# Reshaping a minibinder for a cupin domain-containing protein

The target is a bacterial cupin domain-containing protein.

Target sequence: MWGPCPPFLPKGCGISVLHGDPAQNNADIFLKVPANSILPRHWHTSAERMVLVSGELHVTYDGHRTAVLKPGTYAYGPAKLPHKAECKKGGPCILFIAFESPVDAVPSEGAPKK

Starting binder sequence: MSEKLSKKEKAEKFIKGLIFATASKEEKDEVSIYSPEEVEEIAESLVKNMSEEEKNILLEAMDKVIEKYKDYEEIKEFLKKNLSKLKRKFIGLL

Modelled complex:
């Protein structure tokens, strides 16, 4: 049921498609990351509309205070706005995410540069 | 079993509310964060305005979600935790 995540996301990450095709518009997914995981800074082509299903996730969108997401919290992140996140202690974080455009994730702190 | 809605129907109403809340067409350049209580209010409003056909479509989609994820405790617990709260609110709307 859980498929692979992009390699820059934490070990143990999984994606499950609820509706649609992630290569097409309007896919809905679940994302699972382990407790104590760091999601490095990245952005999506699509705006993301997400609801935390389980766990506690701290999300920092560029230019914004860190938001504390608890089960049932909704977050809207605009297209191409970089953000990072941390799944806290106490269990895996599971998110429902609705995308408008094909699902992607582009690291903003990609290959090392000096 | 004195309730009007089955366990399946209750779970479907909850997921329908969350899906509609997250599928809103607010295309802004800014982050928005809604508390769980605010999400429930939005879901309540969306369900109130749905046609019977829209409700039936969502109920079938929710049945698929419940069945697909029945063996994954974290998703199951999320559904259980939130089902009774939404049931009380949405039964009052029906």
């Amino acid at each position: 049921m859980w498929g692979p995540c992009p390699p820059f996301l934490p070990k143990g990450c999984g994606i499950s498609v609820l509706h649609g095709d992630p290569a097409q518009n309007n896919a809905d997914i679940f994302l699972k990351v382990p407790a104590n995981s760091i999601l490095p800074r990245h952005w999506h082509t699509s705006a993301e509309r997400m609801v935390l299903v389980s766990g506690e996730l701290h999300v920092t969108y560029d230019g914004h205070r860190t938001a504390v997401l608890k089960p049932g919290t909704y977050a809207y992140g605009p297209a191409k706005l970089p953000h990072k996140a941390e799944c806290k202690k106490g269990g895996p974080c599971i998110l429902f995410i609705a995308f408008e455009s094909p699902v992607d994730a582009v690291p903003s702190e990609g290959a090392p540069k000096k | 079993m004195s309730e009007k809605l089955s366990k399946k129907e209750k779970a479907e109403k909850f997921i329908k509310g969350l899906i509609f809340a997250t599928a809103s067409k607010e295309e802004k350049d800014e982050v928005s964060i809604y508390s769980p209580e605010e999400v429930e209010e939005i879901a309540e409003s969306l369900v109130k305005n749905m046609s019977e056909e829209e409700k039936n479509i969502l109920l079938e989609a929710m049945d698929k979600v419940i069945e697909k994820y029945k063996d994954y405790e974290e998703i199951k617990e999320f559904l259980k935790k939130n089902l009774s709260k939404l049931k009380r609110k949405f039964i009052g709307l029906l």

Every structure and every effect on binding described here comes from computational prediction rather than measurement.

## The binder's loops and short strand

Trial 1 makes the replacements E26F/E30D/V39F/Y72K, after which the binder is predicted to bind far more loosely. In the starting design, binder Glu26 forms a backbone hydrogen bond to target Arg49, binder Val39 rests on target Tyr74, and binder Tyr72 lies against target Met1 and Trp2. The variant cannot be placed reliably on the target, so no single replacement can be blamed. The starting design remains the running best.

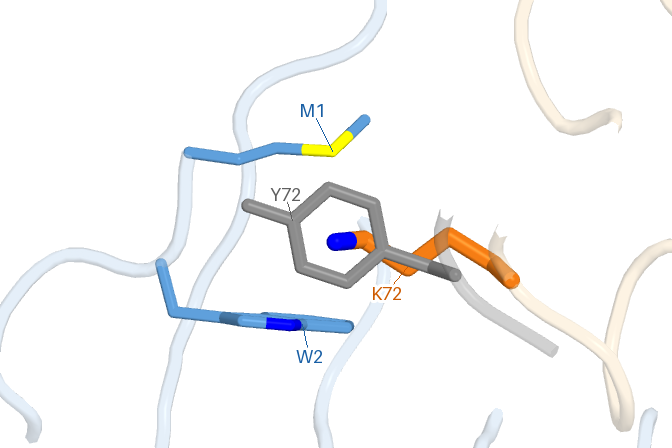
Y72K beside target Met1 and Trp2, with the old side chain in gray, the new one in orange and target residues in blue. These views use one predicted model apiece and draw its polar contacts as dashes; the text goes by what most predictions agree on, which may be fewer bonds.

Once I19V/S24T/F78W is made in trial 2, the binder is expected to grip about as tightly as the running best. Binder Thr24 keeps the serine's hydrogen bond to target Arg49, plausibly because that bond uses the backbone, and binder Lys25 adds another. Binder positions 19 and 78 have no lasting contact before or after. The replacements are not kept.

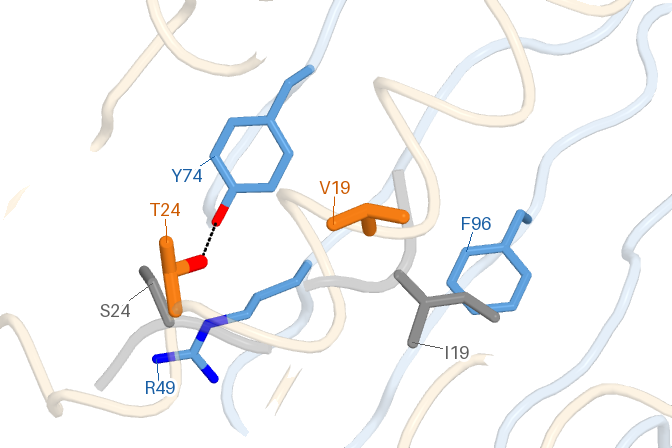
S24T and I19V, with target Arg49, Tyr74 and Phe96.

In trial 3, the I33V/P36S variant is predicted to engage the target more strongly than the running best. On the binder's strand, Val33 keeps target Ala67 but gives up Ala75, while binder Ser36 keeps target Gly72 but gives up Thr73. Farther away, binder Lys76 reaches target Phe30 and binder Leu83 reaches target His19, so the benefit may come from how the whole binder settles. This becomes the running best.

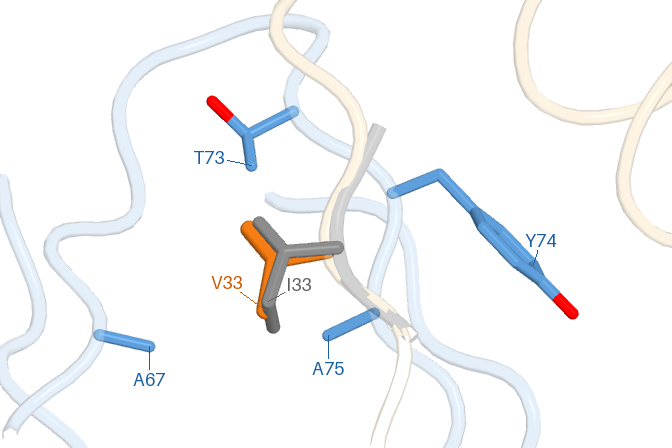
I33V, with target Ala67, Thr73, Tyr74 and Ala75.

## The first helix and the loop that follows it

Trial 4 tests F20H/E30I, and the predicted result is a much looser binder. Binder Phe20 had leaned on target Tyr74, while binder Glu30 only grazed target Tyr76 and Pro78. A more polar histidine may be a poorer partner for the tyrosine ring, but there is no trustworthy bound structure to check this against. Both replacements are dropped.

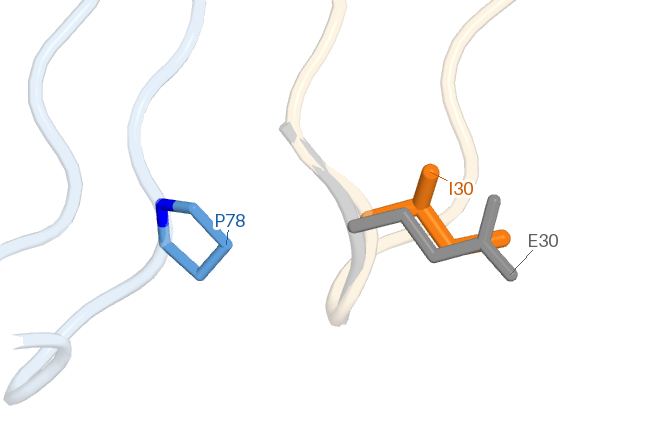
E30I beside target Pro78.

A21G/L79F, in trial 5, leaves predicted binding essentially unchanged. Without its methyl group, binder position 21 loses target Tyr74, while the larger binder Phe79 settles against target Phe30. The binder also shifts: its Lys16 gains a salt bridge to target Asp28, and its Phe14 leaves target Phe30, Val53 and Phe96. Gains and losses appear to cancel, and the running best stays.

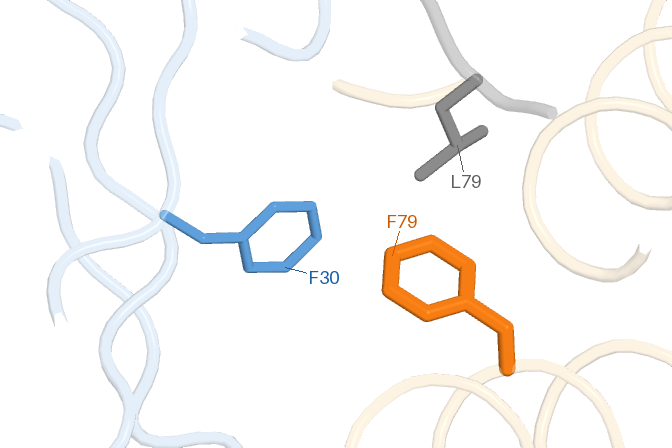
L79F beside target Phe30, with the old binder overlaid on the new pose.

In trial 6, E26D/L93I severely compromises predicted affinity. In the running best, binder Glu26 only brushes target Arg49, as binder Leu93 does target Asn26. Such marginal contacts do not explain why these conservative replacements leave no dependable docking position. Neither is kept.

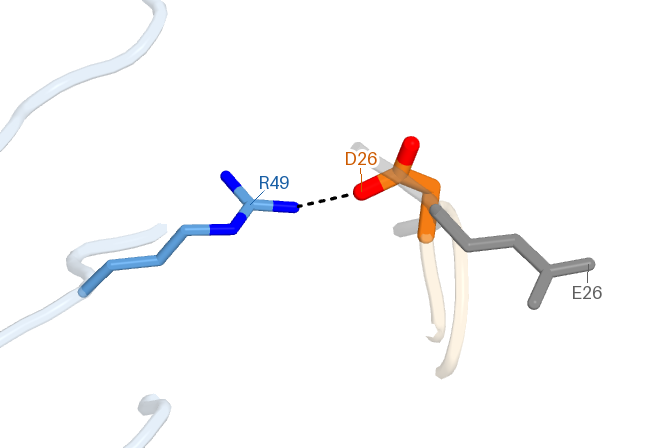
E26D beside target Arg49.

After K25I/K28F/L93F in trial 7, the binder is expected to bind far more loosely. Of the replaced binder residues, Lys28 was the most involved, lying against target Tyr76 and hydrogen bonding to it through the backbone. Trading flexible, charged lysines for hydrophobic residues may disturb this loop, although the modelled complex is too uncertain to show it. The variant is discarded.

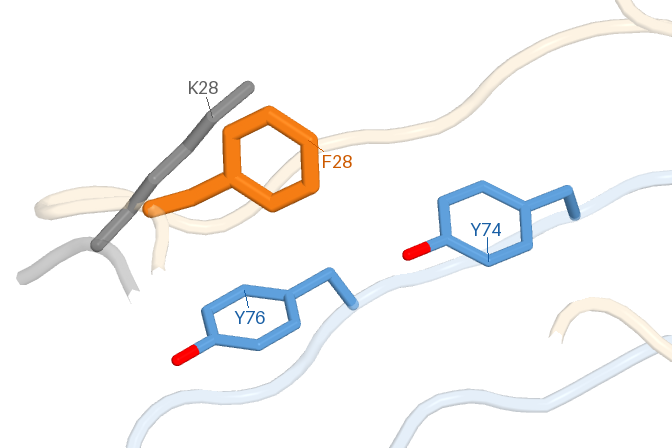
K28F, with target Tyr74 and Tyr76.

With L18N/K25R/S35N/E73M in trial 8, the modelled grip is looser than that of the running best. Binder Asn18 still touches target Phe96, but a polar amide is probably a poorer match for that ring than leucine. The other replaced positions were peripheral. The binder moves, pulling its Lys76 off target Phe30 and its Leu83 off target His19 and Asp28. Nothing carries forward.

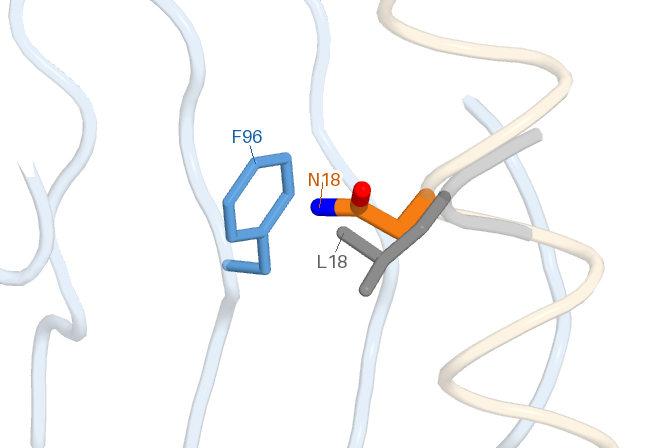
L18N beside target Phe96.

## The helices around the target's sheet

In trial 9, the K13R/E27P/K87M variant is predicted to engage less strongly. Binder Lys87 had formed a salt bridge with target Asp28, which neutral methionine cannot replace. Binder Arg13 finds no stable partner, and binder Pro27 only skims target Tyr76. The lost charge pair is a plausible cause, though the binder also repositions and its Phe14 leaves target Phe96. The running best stands.

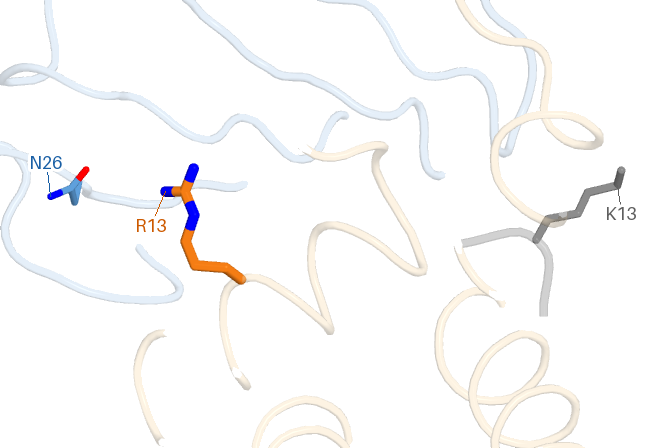
K13R, with target Asn26 and the old binder overlaid on the new pose.

E54R/I57V/Y69F, in trial 10, strengthens predicted binding. None of these positions in the binder's third helix holds a persistent contact, either in the running best or in the variant. The new contact lies elsewhere, between binder Lys76 and target Ser16, and does little to explain the gain. All three replacements join the running best.

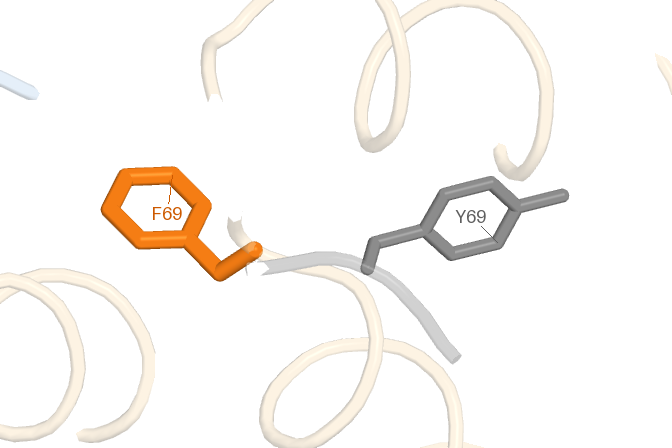
Y69F, with no target residue close enough to be drawn.

Trial 11 tests K10V/T22I/K68I, and the computed outcome is a looser binder. Binder Ile22 now meets target Phe96, and binder Ile68 meets target Trp2 and Phe30, both reasonable hydrophobic pairings. However, binder Val10 cannot make the lysine's hydrogen bond to target Ser54, and as the binder shifts, its Tyr72 loses a bond to the same serine. The added packing apparently fails to cover the losses, and the set is dropped.

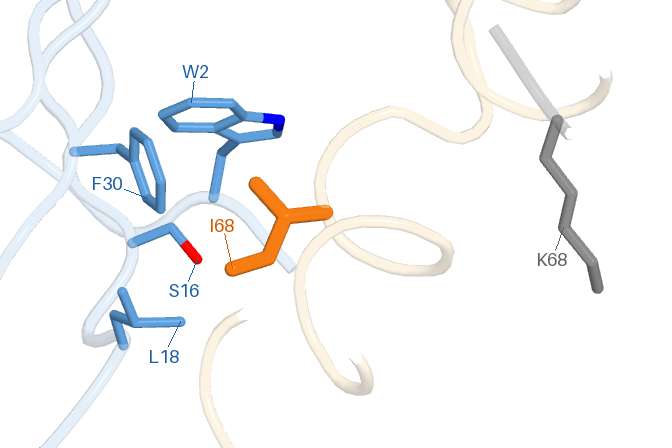
K68I, with target Trp2, Ser16, Leu18 and Phe30 and the old binder overlaid on the new pose.

## Around target Tyr76 and Arg49

In trial 12, V31P/E60K/V65L boosts predicted affinity. Binder Val31 touched target Tyr61 and His64; proline keeps both and also reaches target Pro78 and Leu81. Its compact ring may fit this patch better while stiffening the loop just before the binder's strand. Binder Lys60 and Leu65 make no regular contact, so Pro31 is the most visible explanation, though it is not tested alone. This variant becomes the running best.

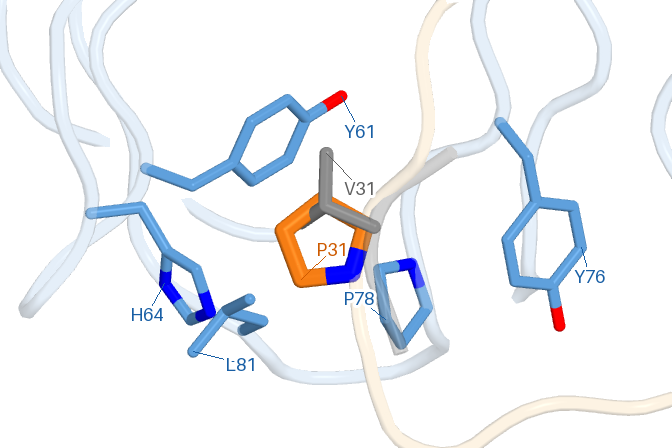
V31P, with target Tyr61, His64, Tyr76, Pro78 and Leu81.

Once T22I/S32V is made in trial 13, the binder is expected to grip more loosely. Binder Val32 preserves the backbone pairing with target Tyr76, and binder Ile22 again reaches target Phe96. The binder also moves again, separating its Phe14 from target Phe96 and breaking hydrogen bonds from its Tyr72 to target Ser54 and its Glu73 to target Met1. The rearrangement seems to cost more than it returns, and the pair is not kept.

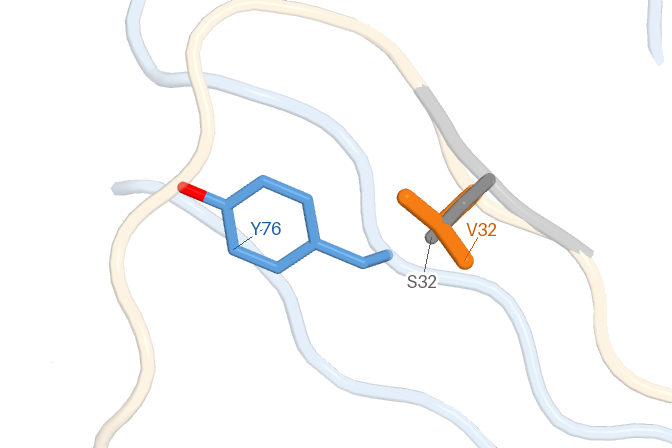
S32V beside target Tyr76.

In trial 14, the T22I/E27K/S32V/K68I variant is predicted to engage more strongly than the running best. Binder Glu27 had sat near the similarly charged target Glu100; lysine turns that into a salt bridge, despite lying near positive target Arg49. Binder Ile68 nestles against target Phe30 and Ile94, while binder Ile22 and Val32 make the same contacts as in trial 13. In the shifted complex, binder Leu18 gains target Phe30 and Val51, and binder Ala21 gains target Met50.

Only E27K/K68I separates this variant from trial 13, so together those replacements turn a predicted loss into a gain. Their individual shares are unknown. All four replacements carry forward.

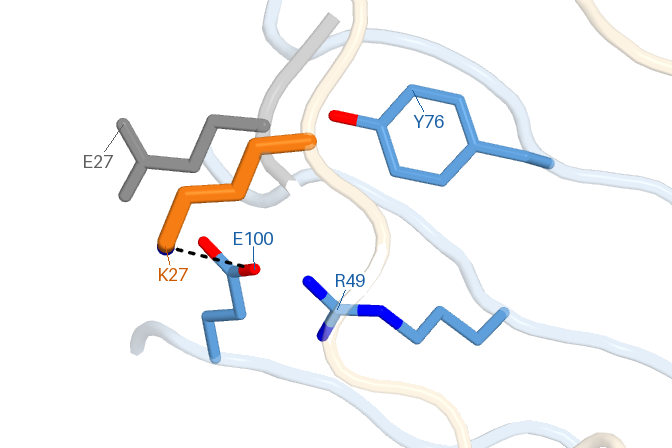
E27K, with target Arg49, Tyr76 and Glu100.

## The target's central sheet and its rim

Trial 15 tests K27R/E53L/R54Q, and the prediction is a much looser binder. Binder Arg27 retains the salt bridge to target Glu100, which points suspicion toward the third helix. There, binder Glu53 had been hydrogen bonding to target His19, and binder Arg54 had come to pair with target Asp28. Leucine and glutamine lose those links, and some first-helix packing disappears too. The running best is unchanged.

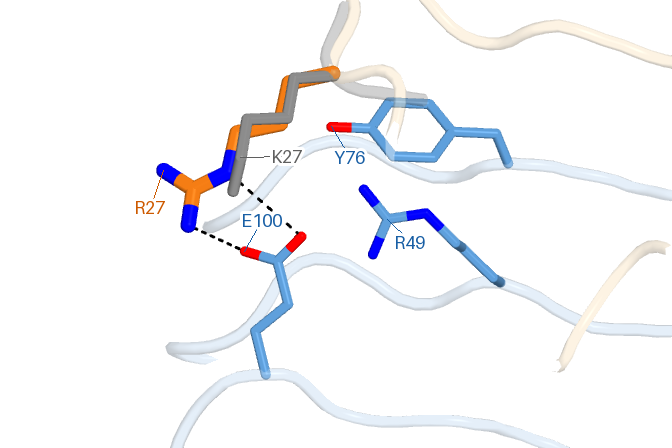
K27R, with target Arg49, Tyr76 and Glu100.

A21L/E53Q/E67L, in trial 16, leaves predicted binding about where it was. Binder Leu21 keeps the alanine's contacts and adds target Arg49, but the binder shifts and its Leu18 and Ile22 lose packing. Binder Gln53 lets go of target His19, and binder Leu67 of target Met1. The His19 bond therefore seems dispensable here, hinting that losing binder Arg54 mattered more in trial 15. These replacements are not adopted.

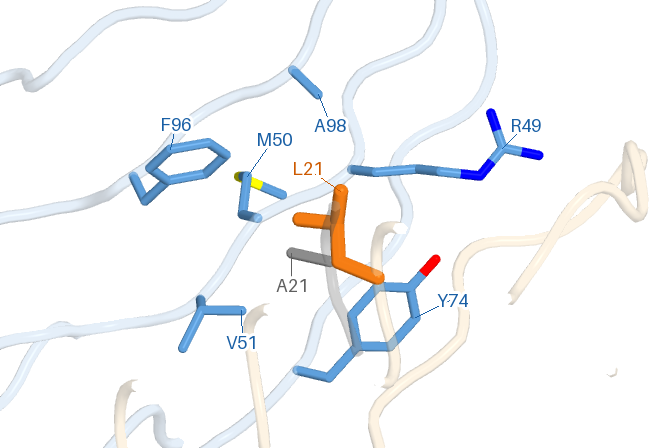
A21L, with target Arg49, Met50, Val51, Tyr74, Phe96 and Ala98.

In trial 17, E30V/Y34L/V39I/L65M sharply reduces predicted affinity. Locally, little looks amiss: binder Val30 stays peripheral, binder Leu34 keeps its backbone bond and packing with target Tyr74, and binder Ile39 and Met65 gain packing on target Tyr74 and Phe30, respectively. Yet binder Leu18 and Ala21 both lose target Val51. Poorer seating of the first helix may be responsible, or the missing aromatic ring at binder position 34. The set is rejected.

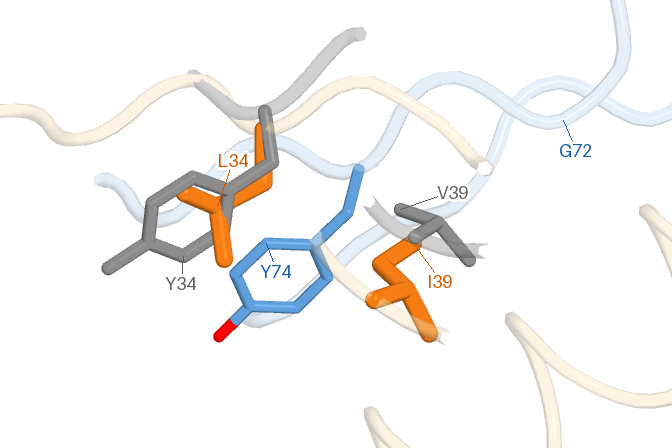
Y34L and V39I, with target Gly72 and Tyr74.

After L18R/Y34R in trial 18, the binder is predicted to bind far more loosely. Binder Arg18 gains a salt bridge to target Asp28 but abandons target Phe30 and Val51, while binder Ala21 loses target Met50, Val51 and Phe96. A charged group probably suits this hydrophobic surface poorly. Binder Arg34 keeps its contacts with target Tyr74, though removing the binder's tyrosine again accompanies a large decline. Neither replacement is kept.

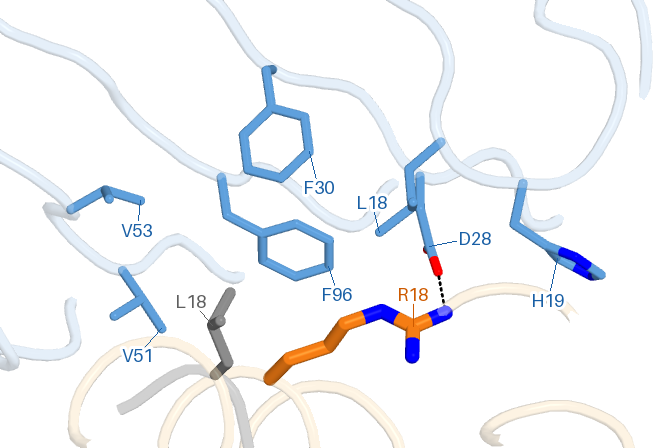
Binder replacement L18R, with target Leu18, His19, Asp28, Phe30, Val51, Val53 and Phe96.

With K27E/P31V/F69Y in trial 19, the expected grip is much looser than that of the running best. Each replacement restores a starting residue. Binder Glu27 again faces the negative charge of target Glu100, and binder Val31 loses target Pro78 and Leu81. Binder Tyr69 gains a hydrogen bond to the backbone of target Val53 but leaves target Ser54. This supports binder Lys27, Pro31 and Phe69 as a group, and they stay.

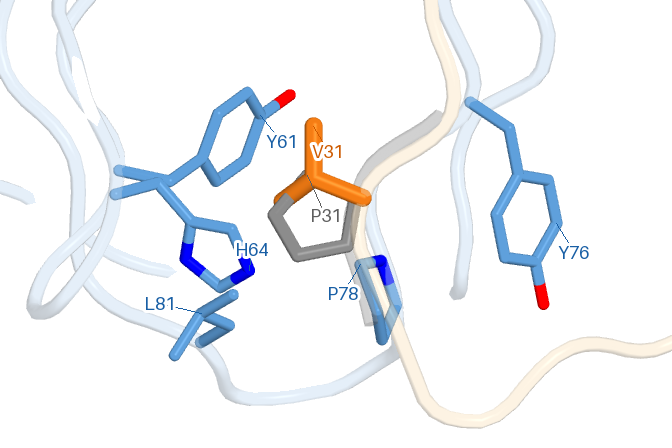
P31V, with target Tyr61, His64, Tyr76, Pro78 and Leu81.

## The whole interface

The best design overall comes from trial 14 and is predicted to bind far better than the start, with a confidently modelled interface. It accumulates I33V/P36S, E54R/I57V/Y69F, V31P/E60K/V65L and T22I/E27K/S32V/K68I.

Final binder sequence: MSEKLSKKEKAEKFIKGLIFAIASKEKKDEPVVYSSEEVEEIAESLVKNMSEERKNVLLKAMDKLIEIFKDYEEIKEFLKKNLSKLKRKFIGLL

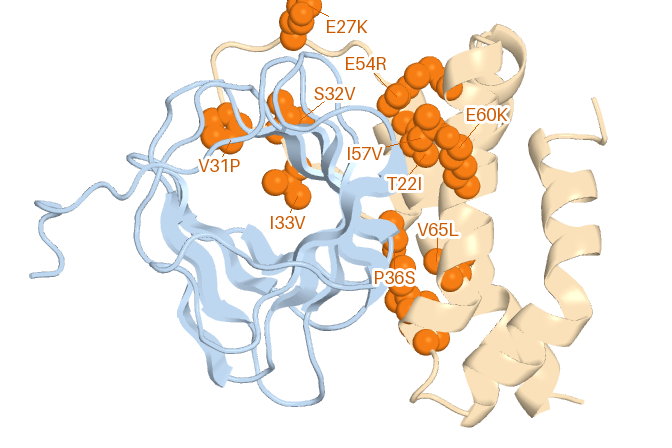
The final complex, with the target in pale blue, the binder in pale orange and side chains that differ from the start as orange spheres.

The predictions favor hydrophobic coverage of the target's sheet around Phe30, Val51, Val53, Ile94 and Phe96. The binder supplies this with Phe14, Leu18, Ala21 and Ile22 from its first helix and Ile68 and Phe69 from its third. These residues appear to depend on their surroundings, since Ile22 and Ile68 also occur in variants that fare worse.

Along the sheet's edge, the favored design pairs the backbone of binder Val32 and Tyr34 with target Tyr76 and Tyr74. It keeps aromatic rings at binder positions 20 and 34 against target Tyr74, and places a proline at binder position 31 among target Tyr61, His64, Pro78 and Leu81. The preceding binder loop holds target Arg49 and Tyr76 through backbone hydrogen bonds. Positive side chains at binder positions 27 and 54 complement target Glu100 and Asp28.

The predictions disfavor combinations that put a polar or charged residue at binder position 18, replace binder Phe20 or Tyr34, or remove those salt bridges. Every variant altering binder Glu26, Lys28 or Glu30 also fares much worse, although none isolates the cause. Above all, they favor judging a new contact by what happens to the rest of the interface, because extra packing in one place often comes with lost packing in another.